Student: Our target is the large ribosomal subunit protein uL29 from a Terrabacteria group bacterium, possibly just one domain of it. This is the chain, numbered in sequence:
MSAGDLRELGMSDLAKRLEEAREELFNLRLQRASGKLLNPARVVLVRRTVARLLTVLRERAAGTAEPAGGRP
The binder is a nanobody, also numbered straight along its chain, and it starts as:
EVQLVESGGGLVQAGGSLRLSCAASGFTVSANIMTWYRQAPGKEREWVAAIGTGGNTYYADSVKGRFTISRDNSKNTVYLQMNSLKPEDTAVYYCNVLIIYSDTDYETYWGQGTQVTVSS

Structure prediction before any mutation:
């Protein structure tokens, strides 16, 4: 999922996706620590998703002064 | 040490109002994304409202027009003004901060919550 795709989401959807990515990273780290991680590339993919989410969240939070309410 | 302390909850009749406060320490409220969540018994935690570093505000559809998030930077405190309360708003309300340290490094912190009960 690209940063451009994420920019079309509202704040609640961005926050939800960040929570989901955190859960997945936690689970992947547990799998790695126990020697059960089957796909190390998935860790890289999820970390990229987190980075994109944080970029969009930071941009949205610092955005221009608009009327109350978030983007749809 | 990051701390968030919610207050202002209570029992209120439907149609009434409450103002929740979230006193923050260990970080600057205006420099971070501040969010209110709520959790009703037996339900998943629900995103309610957020205020960004630029002062932009965002609301869940279920509370738009009834709830207002704001902040007082001199007191390092975030507020949730809740008007026209409904029994469906009954929940524990949590204050949350997202602190972004870098492109890949962030933390979230939660308060202990404050109970809001709206009777019919």
């Amino acid at each position: 999922m690209s940063a451009g795709d994420l920019r079309e989401l509202g704040m609640s959807d961005l926050a939800k996706r960040l929570e989901e990515a955190r859960e997945e990273l936690f689970n992947l780290r547990l799998q790695r620590a126990s020697g059960k991680l089957l796909n190390p590339a998935r860790v890289v993919l999820v970390r990229r998703t987190v980075a994109r989410l944080l970029t969009v969240l930071r941009e949205r939070a610092a955005g221009t002064a608009e009327p109350a309410g978030g983007r749809p | 040490e990051v701390q968030l302390v919610e207050s202002g909850g209570g029992l209120v009749q439907a149609g009434g109002s409450l103002r929740l406060s979230c006193a923050a320490s260990g970080f600057t409220v205006s420099a971070n994304i501040m969010t209110w969540y709520r959790q009703a018994p037996g339900k998943e935690r629900e995103w309610v409202a957020a205020i960004g570093t630029g002062g932009n505000t965002y609301y869940a559809d279920s509370v738009k027009g009834r709830f207002t998030i704001s902040r007082d930077n001199s007191k390092n405190t975030v507020y949730l003004q809740m008007n026209s309360l409904k029994p469906e708003d009954t929940a524990v309300y949590y204050c949350n901060v997202l602190i972004i340290y870098s492109d890949t490094d962030y933390e979230t912190y939660w308060g202990q919550g404050t109970q809001v009960t709206v009777s019919s």
Where on the target does it sit?

Tutor: Mostly on helices. The site includes M11, S12, A15, L18 and R22 from one stretch of the target, and R47, V50, A51, L54, L57, R58, R60, A61 and A62 from another, with G63 and P72 in loops. So oily side chains lie among several arginines. Keep in mind that the structures and outcomes we discuss are all computed; none has been measured.

Student: The first candidate carries three edits: Y58→N in CDR2, with Y101→R and S102→T in CDR3. How does it do?

Tutor: It ranks worse, so the start stays the running best. Y58 had lain against the target's M11 and R60, its side chain hydrogen-bonding to R60's backbone. Y101 had no steady contact, and S102 only brushed L54 and R58. The model finds no reliable placement for the edited binder. Losing the aromatic ring at 58 may contribute, but three edits came together, so none can be blamed alone.

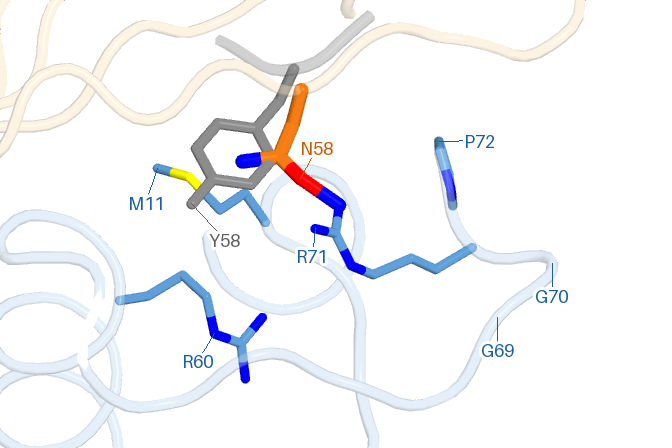
Y58→N, with the old side chain in gray, the new one in orange and target residues including M11, R60 and P72 in blue. In every panel, a dashed line is a polar contact in that particular model; a bond that most other predictions lack is treated as absent in the text.

Student: Next is a single edit in CDR3, T104→G, again on the start.

Tutor: The predicted effect is strongly negative, and the start remains the running best. That is surprising, because T104 made only slight contact with the target's L54. Glycine removes the side chain, and the model no longer places the binder with confidence. The contacts don't account for so large a drop.

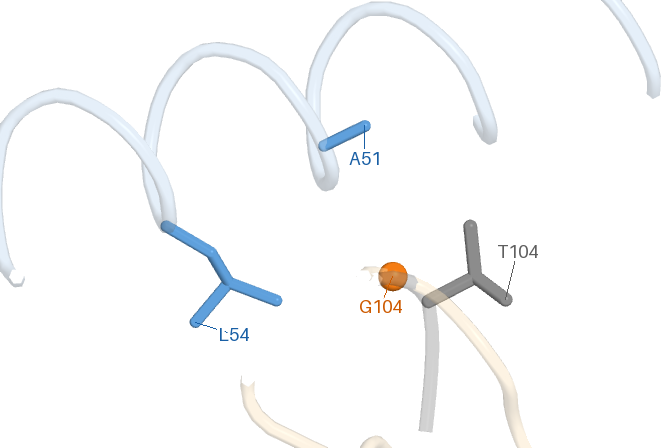
T104→G, shown with A51 and L54 of the target.

Student: The next candidate combines Y58→A and Y59→R in CDR2 with Y101→R in CDR3.

Tutor: This combination is predicted to be very damaging, and the start stands. Y58 again gives up its ring and its hydrogen bond to the backbone of the target's R60. Y59 and Y101 had no steady contacts to lose. The two new arginines add positive charge near a target site already rich in arginine, which may hurt, but the trial can't separate the three edits.

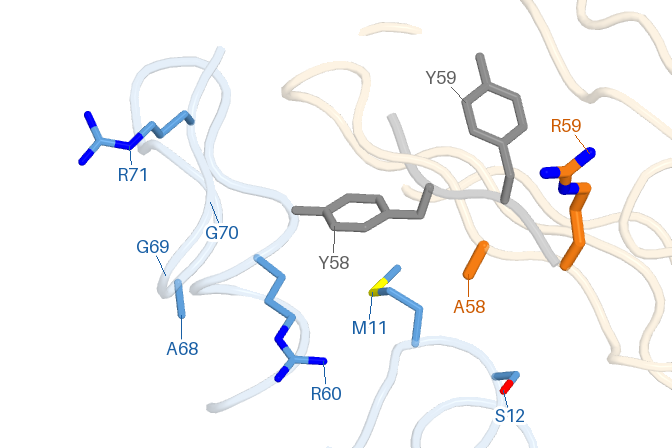
Y58→A and Y59→R, shown with target residues including M11, S12 and R60.

Student: Now T53→N, also in CDR2 and on its own.

Tutor: It ranks better and becomes the running best, so N53 is carried forward. T53 had hydrogen-bonded to the target's A61 twice, once through its own backbone and once through its side chain, both times to A61's backbone. N53 keeps the backbone-to-backbone bond and swaps the side-chain one for direct packing against A61. Perhaps the slightly larger, still polar side chain fills that spot better.

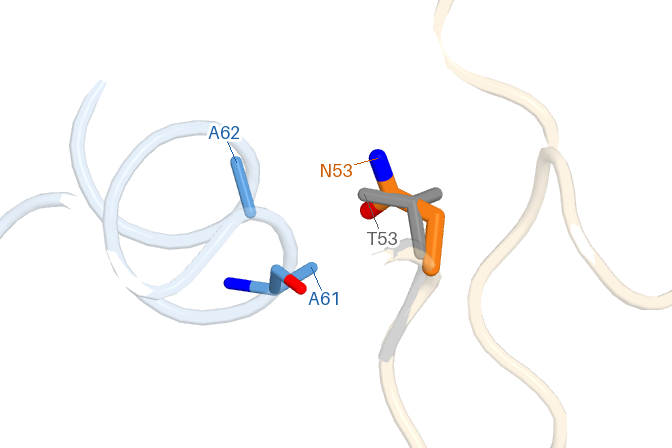
T53→N, shown with A61 and A62 of the target.

Student: With N53 in place, the next edit is Y58→F. That removes only a hydroxyl.

Tutor: Predicted binding is improved, and F58 joins N53 in the running best. The side-chain hydrogen bond to R60's backbone goes, while the ring still rests against the target's M11 and R60. Nearby, the binder's N56 now touches A61. The inference is that the oily ring matters more here than the hydroxyl.

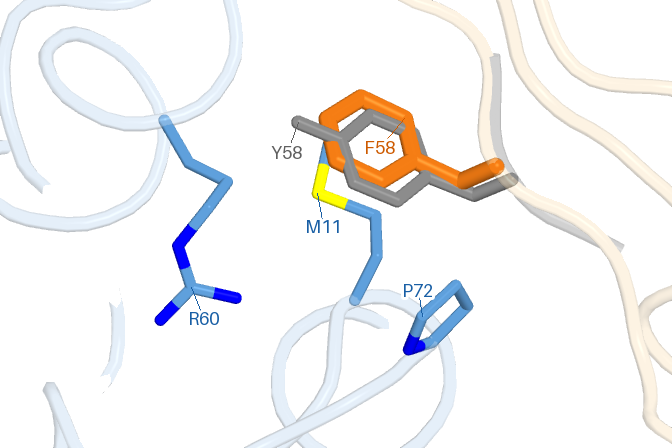
Y58→F, shown with M11, R60 and P72 of the target.

Student: Next is D103→K in CDR3, which turns a negative charge positive.

Tutor: Its predicted effect is about neutral, so the edit isn't carried forward. D103 had made a salt bridge with the target's R58 and a hydrogen bond to its T55. K103 gives up both for light contact with A51 and L54. The binder's I33 also loses M11, while T108 gains a hydrogen bond to R22. Losing a salt bridge would usually be expected to cost something, and the contacts don't clearly show what makes up for it.

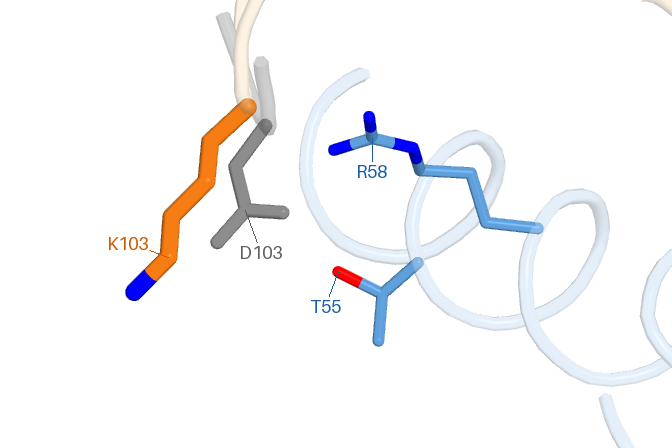
D103→K, shown with T55 and R58 of the target.

Student: And I33→L in CDR1, on the same running best?

Tutor: Predicted binding is essentially unchanged, and I33 stays for now. Isoleucine had touched the target's M11, L57 and A61; leucine keeps M11 and A61 but leaves L57. Elsewhere, N53 gains a side-chain hydrogen bond to A62's backbone and T108 one to R22, while N56 loses its contact with A61. The two side chains are equally oily and alike in size, which may be why so little changes.

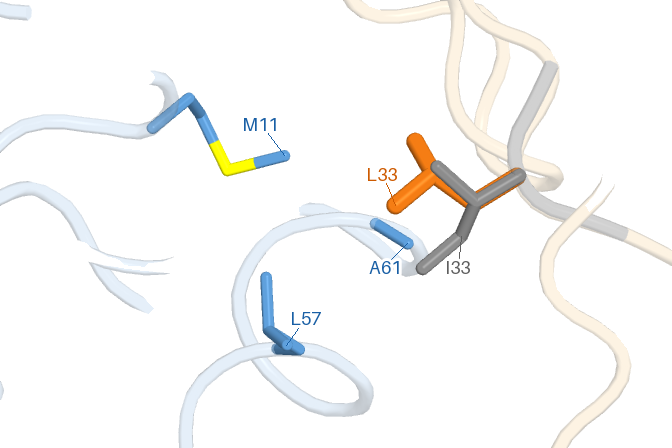
I33→L, shown with M11, L57 and A61 of the target.

Student: Then Y106→K, a CDR3 position.

Tutor: This one ranks far worse, and the running best is kept. Y106 had nestled among the target's L18, V50 and L54 and both packed against and hydrogen-bonded to R22. With lysine, the model has no dependable arrangement. A likely reason is that a positive charge replaces an aromatic ring among oily residues and close to an arginine.

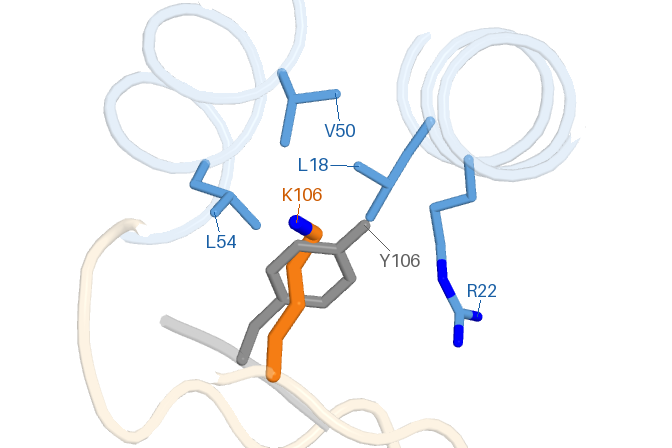
Y106→K, laid onto the earlier design's pose, with L18, R22, V50 and L54 of the target.

Student: The following candidate puts I33→L and D103→K together and adds S102→G.

Tutor: The trio is predicted to be advantageous, so L33, G102 and K103 all enter the running best beside N53 and F58. L33 contacts the target's M11 and A61, and G102 still just grazes L54 and R58. K103 loses D103's bonds to T55 and R58 but now lies against A51, as does T104, and L98 reaches L57. N56 gives up A61. I33→L and D103→K were each about neutral alone, so the gain comes either from S102→G, never tried alone, or from the combination.

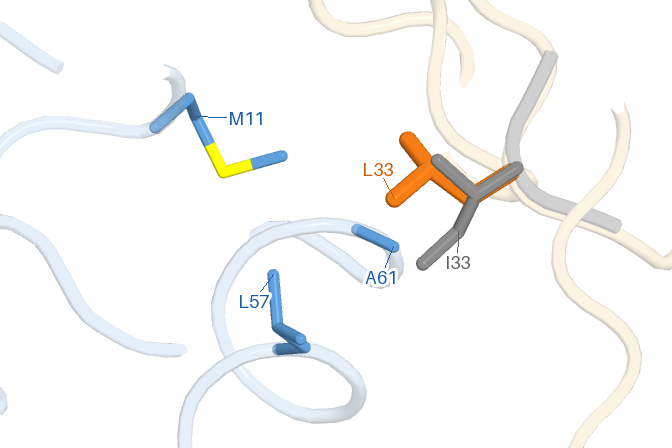
I33→L, shown with M11, L57 and A61 of the target.

Student: Back to position 58, with F58→P.

Tutor: It ranks worse, and F58 stays. The phenylalanine had contacted the target's M11, R60 and P72; proline reaches only M11. Its smaller, non-aromatic side chain probably covers too little of this patch.

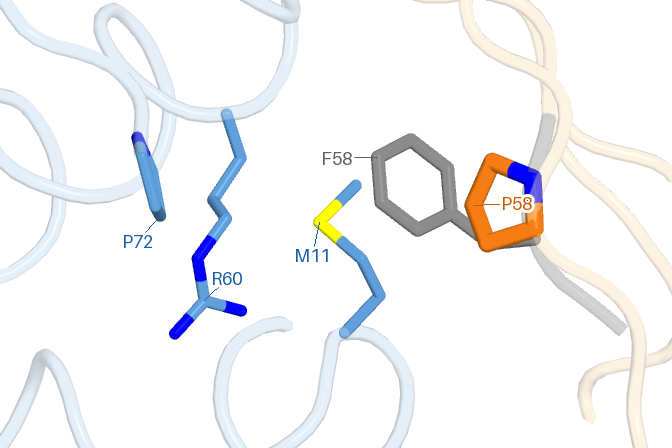
F58→P, shown with M11, R60 and P72 of the target.

Student: What about L98→F in CDR3, swapping one oily side chain for a bigger one?

Tutor: Predicted binding is sharply reduced, so L98 is retained. Leucine had packed against the target's L18 and L57. Phenylalanine keeps L18 but trades L57 for L54, and the binder's L33 picks up L57 instead. Contact is rearranged more than lost, so the bulkier ring may simply not fit, though the contacts alone don't prove it.

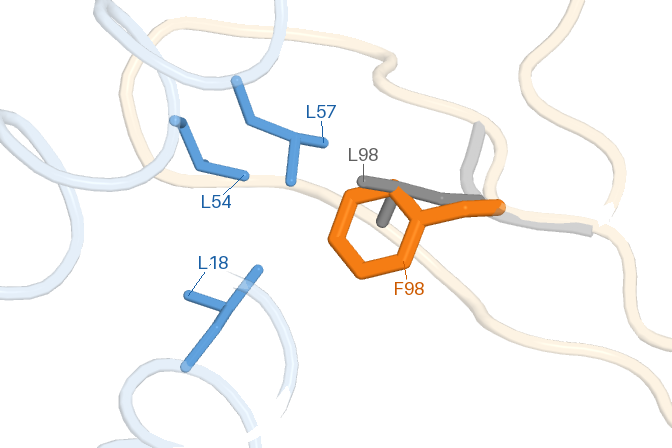
L98→F, shown with L18, L54 and L57 of the target.

Student: Now G54→T in CDR2.

Tutor: The predicted effect is negative, and G54 remains. Glycine's backbone had hydrogen-bonded to the backbone of the target's A61. Threonine loses that bond and rests on A62. The binder's R45 gains a salt bridge with E19, and N53 gains contact with A61, yet the candidate still falls short. The added side chain may leave too little room for the backbone bond.

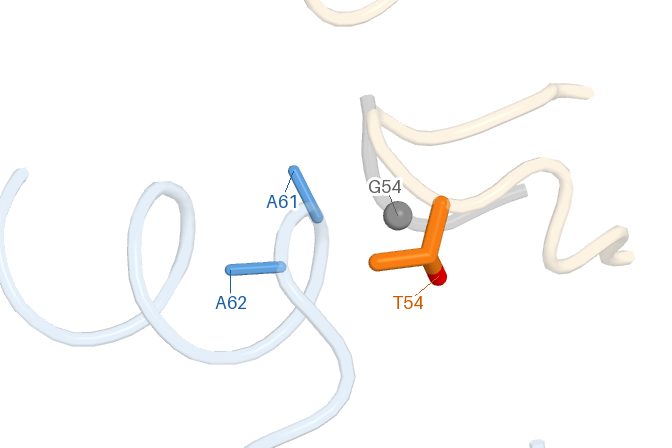
G54→T, shown with A61 and A62 of the target.

Student: Another triple: L33→S, N56→D and Y106→R.

Tutor: Together they are predicted to be highly damaging, and the running best holds. L33 had covered the target's M11 and A61, the side chain of N56 had hydrogen-bonded to R60's backbone, and Y106 had packed against L18, V50 and L54. None of these contacts can be relied on in the new model. The arginine echoes the lysine that failed alone at 106, so it is a plausible contributor, but the shares of the other two are unknown.

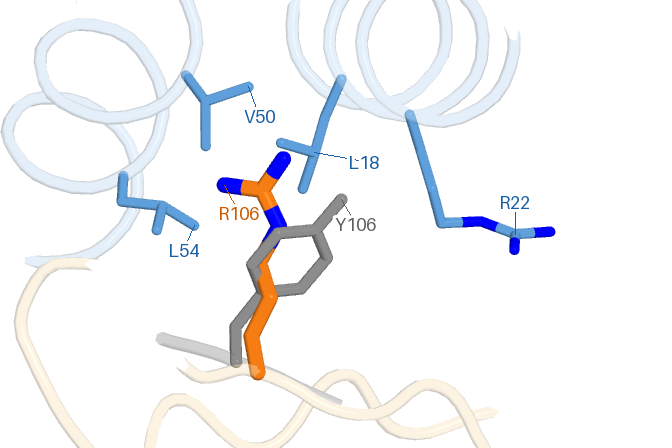
Y106→R, laid onto the earlier design's pose, with L18, R22, V50 and L54 of the target.

Student: And G54→F, F58→V and D105→V in one candidate?

Tutor: It ranks far worse, leaving the running best as it was. At stake were G54's backbone bond to the target's A61, F58's contacts with M11, R60 and P72, and a faint touch of D105 on L54. The model can't settle the edited binder. Bulk at 54 and the lost ring at 58 both fit the earlier single edits, but this trial doesn't isolate either.

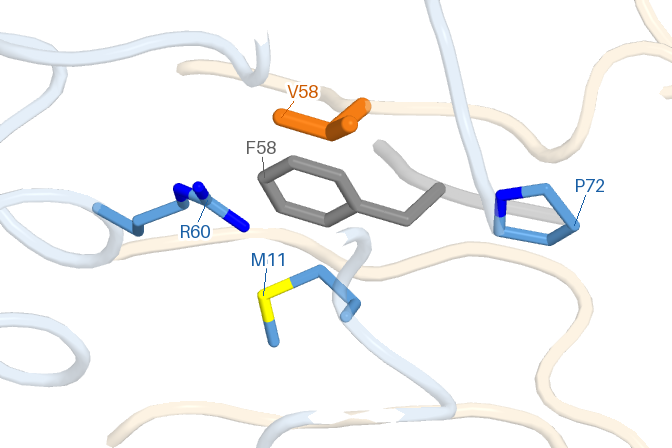
F58→V, shown with M11, R60 and P72 of the target.

Student: Next, Y59→F in CDR2.

Tutor: It is predicted to be tolerated, with no real change in rank, so Y59 stays. The tyrosine had only skimmed the target's P72, and phenylalanine has no steady contact. With so little interaction there, losing a hydroxyl probably matters little.

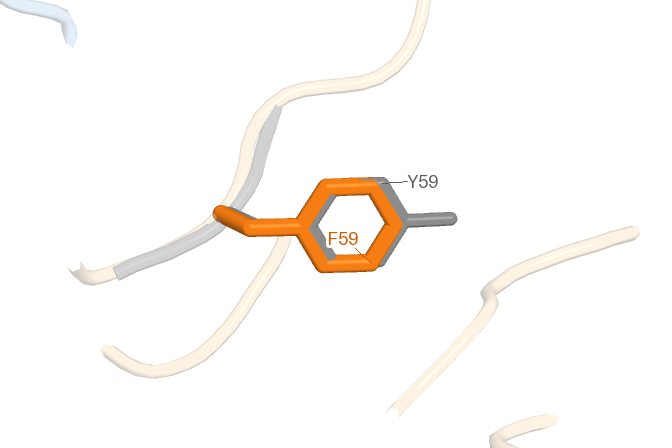
Y59→F, with no target residue close enough to be drawn.

Student: And L33→F in CDR1?

Tutor: Predicted binding is much reduced, and L33 is kept. Phenylalanine touches the same target residues, M11 and A61, but the binder's L98 loses L57. The larger ring may disturb its neighbors.

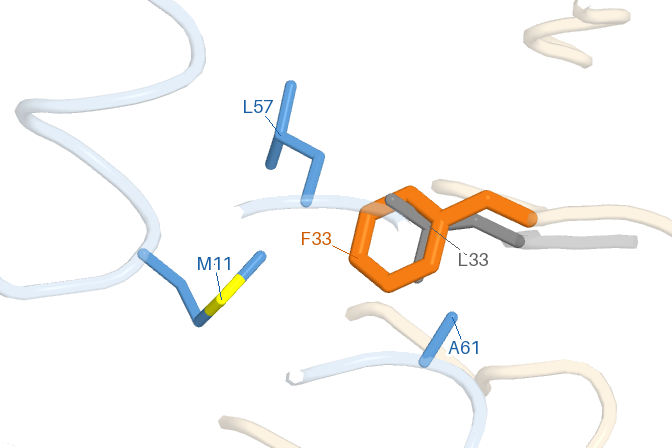
L33→F, shown with M11, L57 and A61 of the target.

Student: So which design comes out on top?

Tutor: The one with T53→N, Y58→F, I33→L, S102→G and D103→K. It ranks far better than the start, though the model is only moderately confident in its interface. Its sequence is:
EVQLVESGGGLVQAGGSLRLSCAASGFTVSANLMTWYRQAPGKEREWVAAIGNGGNTFYADSVKGRFTISRDNSKNTVYLQMNSLKPEDTAVYYCNVLIIYGKTDYETYWGQGTQVTVSS

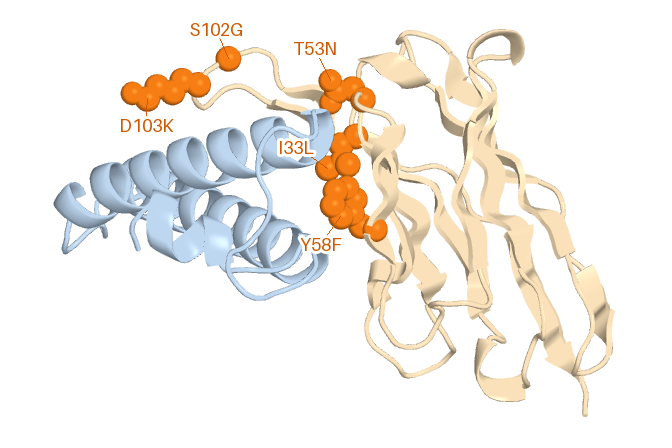
The whole final complex, with the target in pale blue, the binder in pale orange and the side chains that differ from the start as orange spheres.

Student: What does this target want from a binder, then?

Tutor: The predictions favor oily side chains of the right size over the helices. Y106 belongs among L18, V50 and L54; lysine fails badly there, and arginine appears only in a failed trio. Leucine suits 98, near L18 and L57, and also 33, near M11 and A61, where isoleucine does about as well alone. Phenylalanine is strongly disfavored at both.

At 58, an aromatic ring over M11, R60 and P72 is favored, with phenylalanine ahead of tyrosine and proline worse. Asparagine, alanine and valine were tried there only in losing combinations.

Around A61 and A62, the predictions favor a small polar asparagine at 53 and glycine at 54, whose backbone bonds to A61. N56, which bonds to R60's backbone, is worth keeping, though aspartate was never tested there alone.

T104 should also stay, for reasons the contacts don't show. Position 103 accepts lysine, and 59 accepts phenylalanine. W47, against M11 and S12, and I100, against L54 and R58, also carry contacts but were never varied.

What to avoid is positive charge at 106, extra bulk at 33, 54 or 98, and losing the ring at 58. Arginine at 101 appeared only in two losing combinations, so its own effect remains open.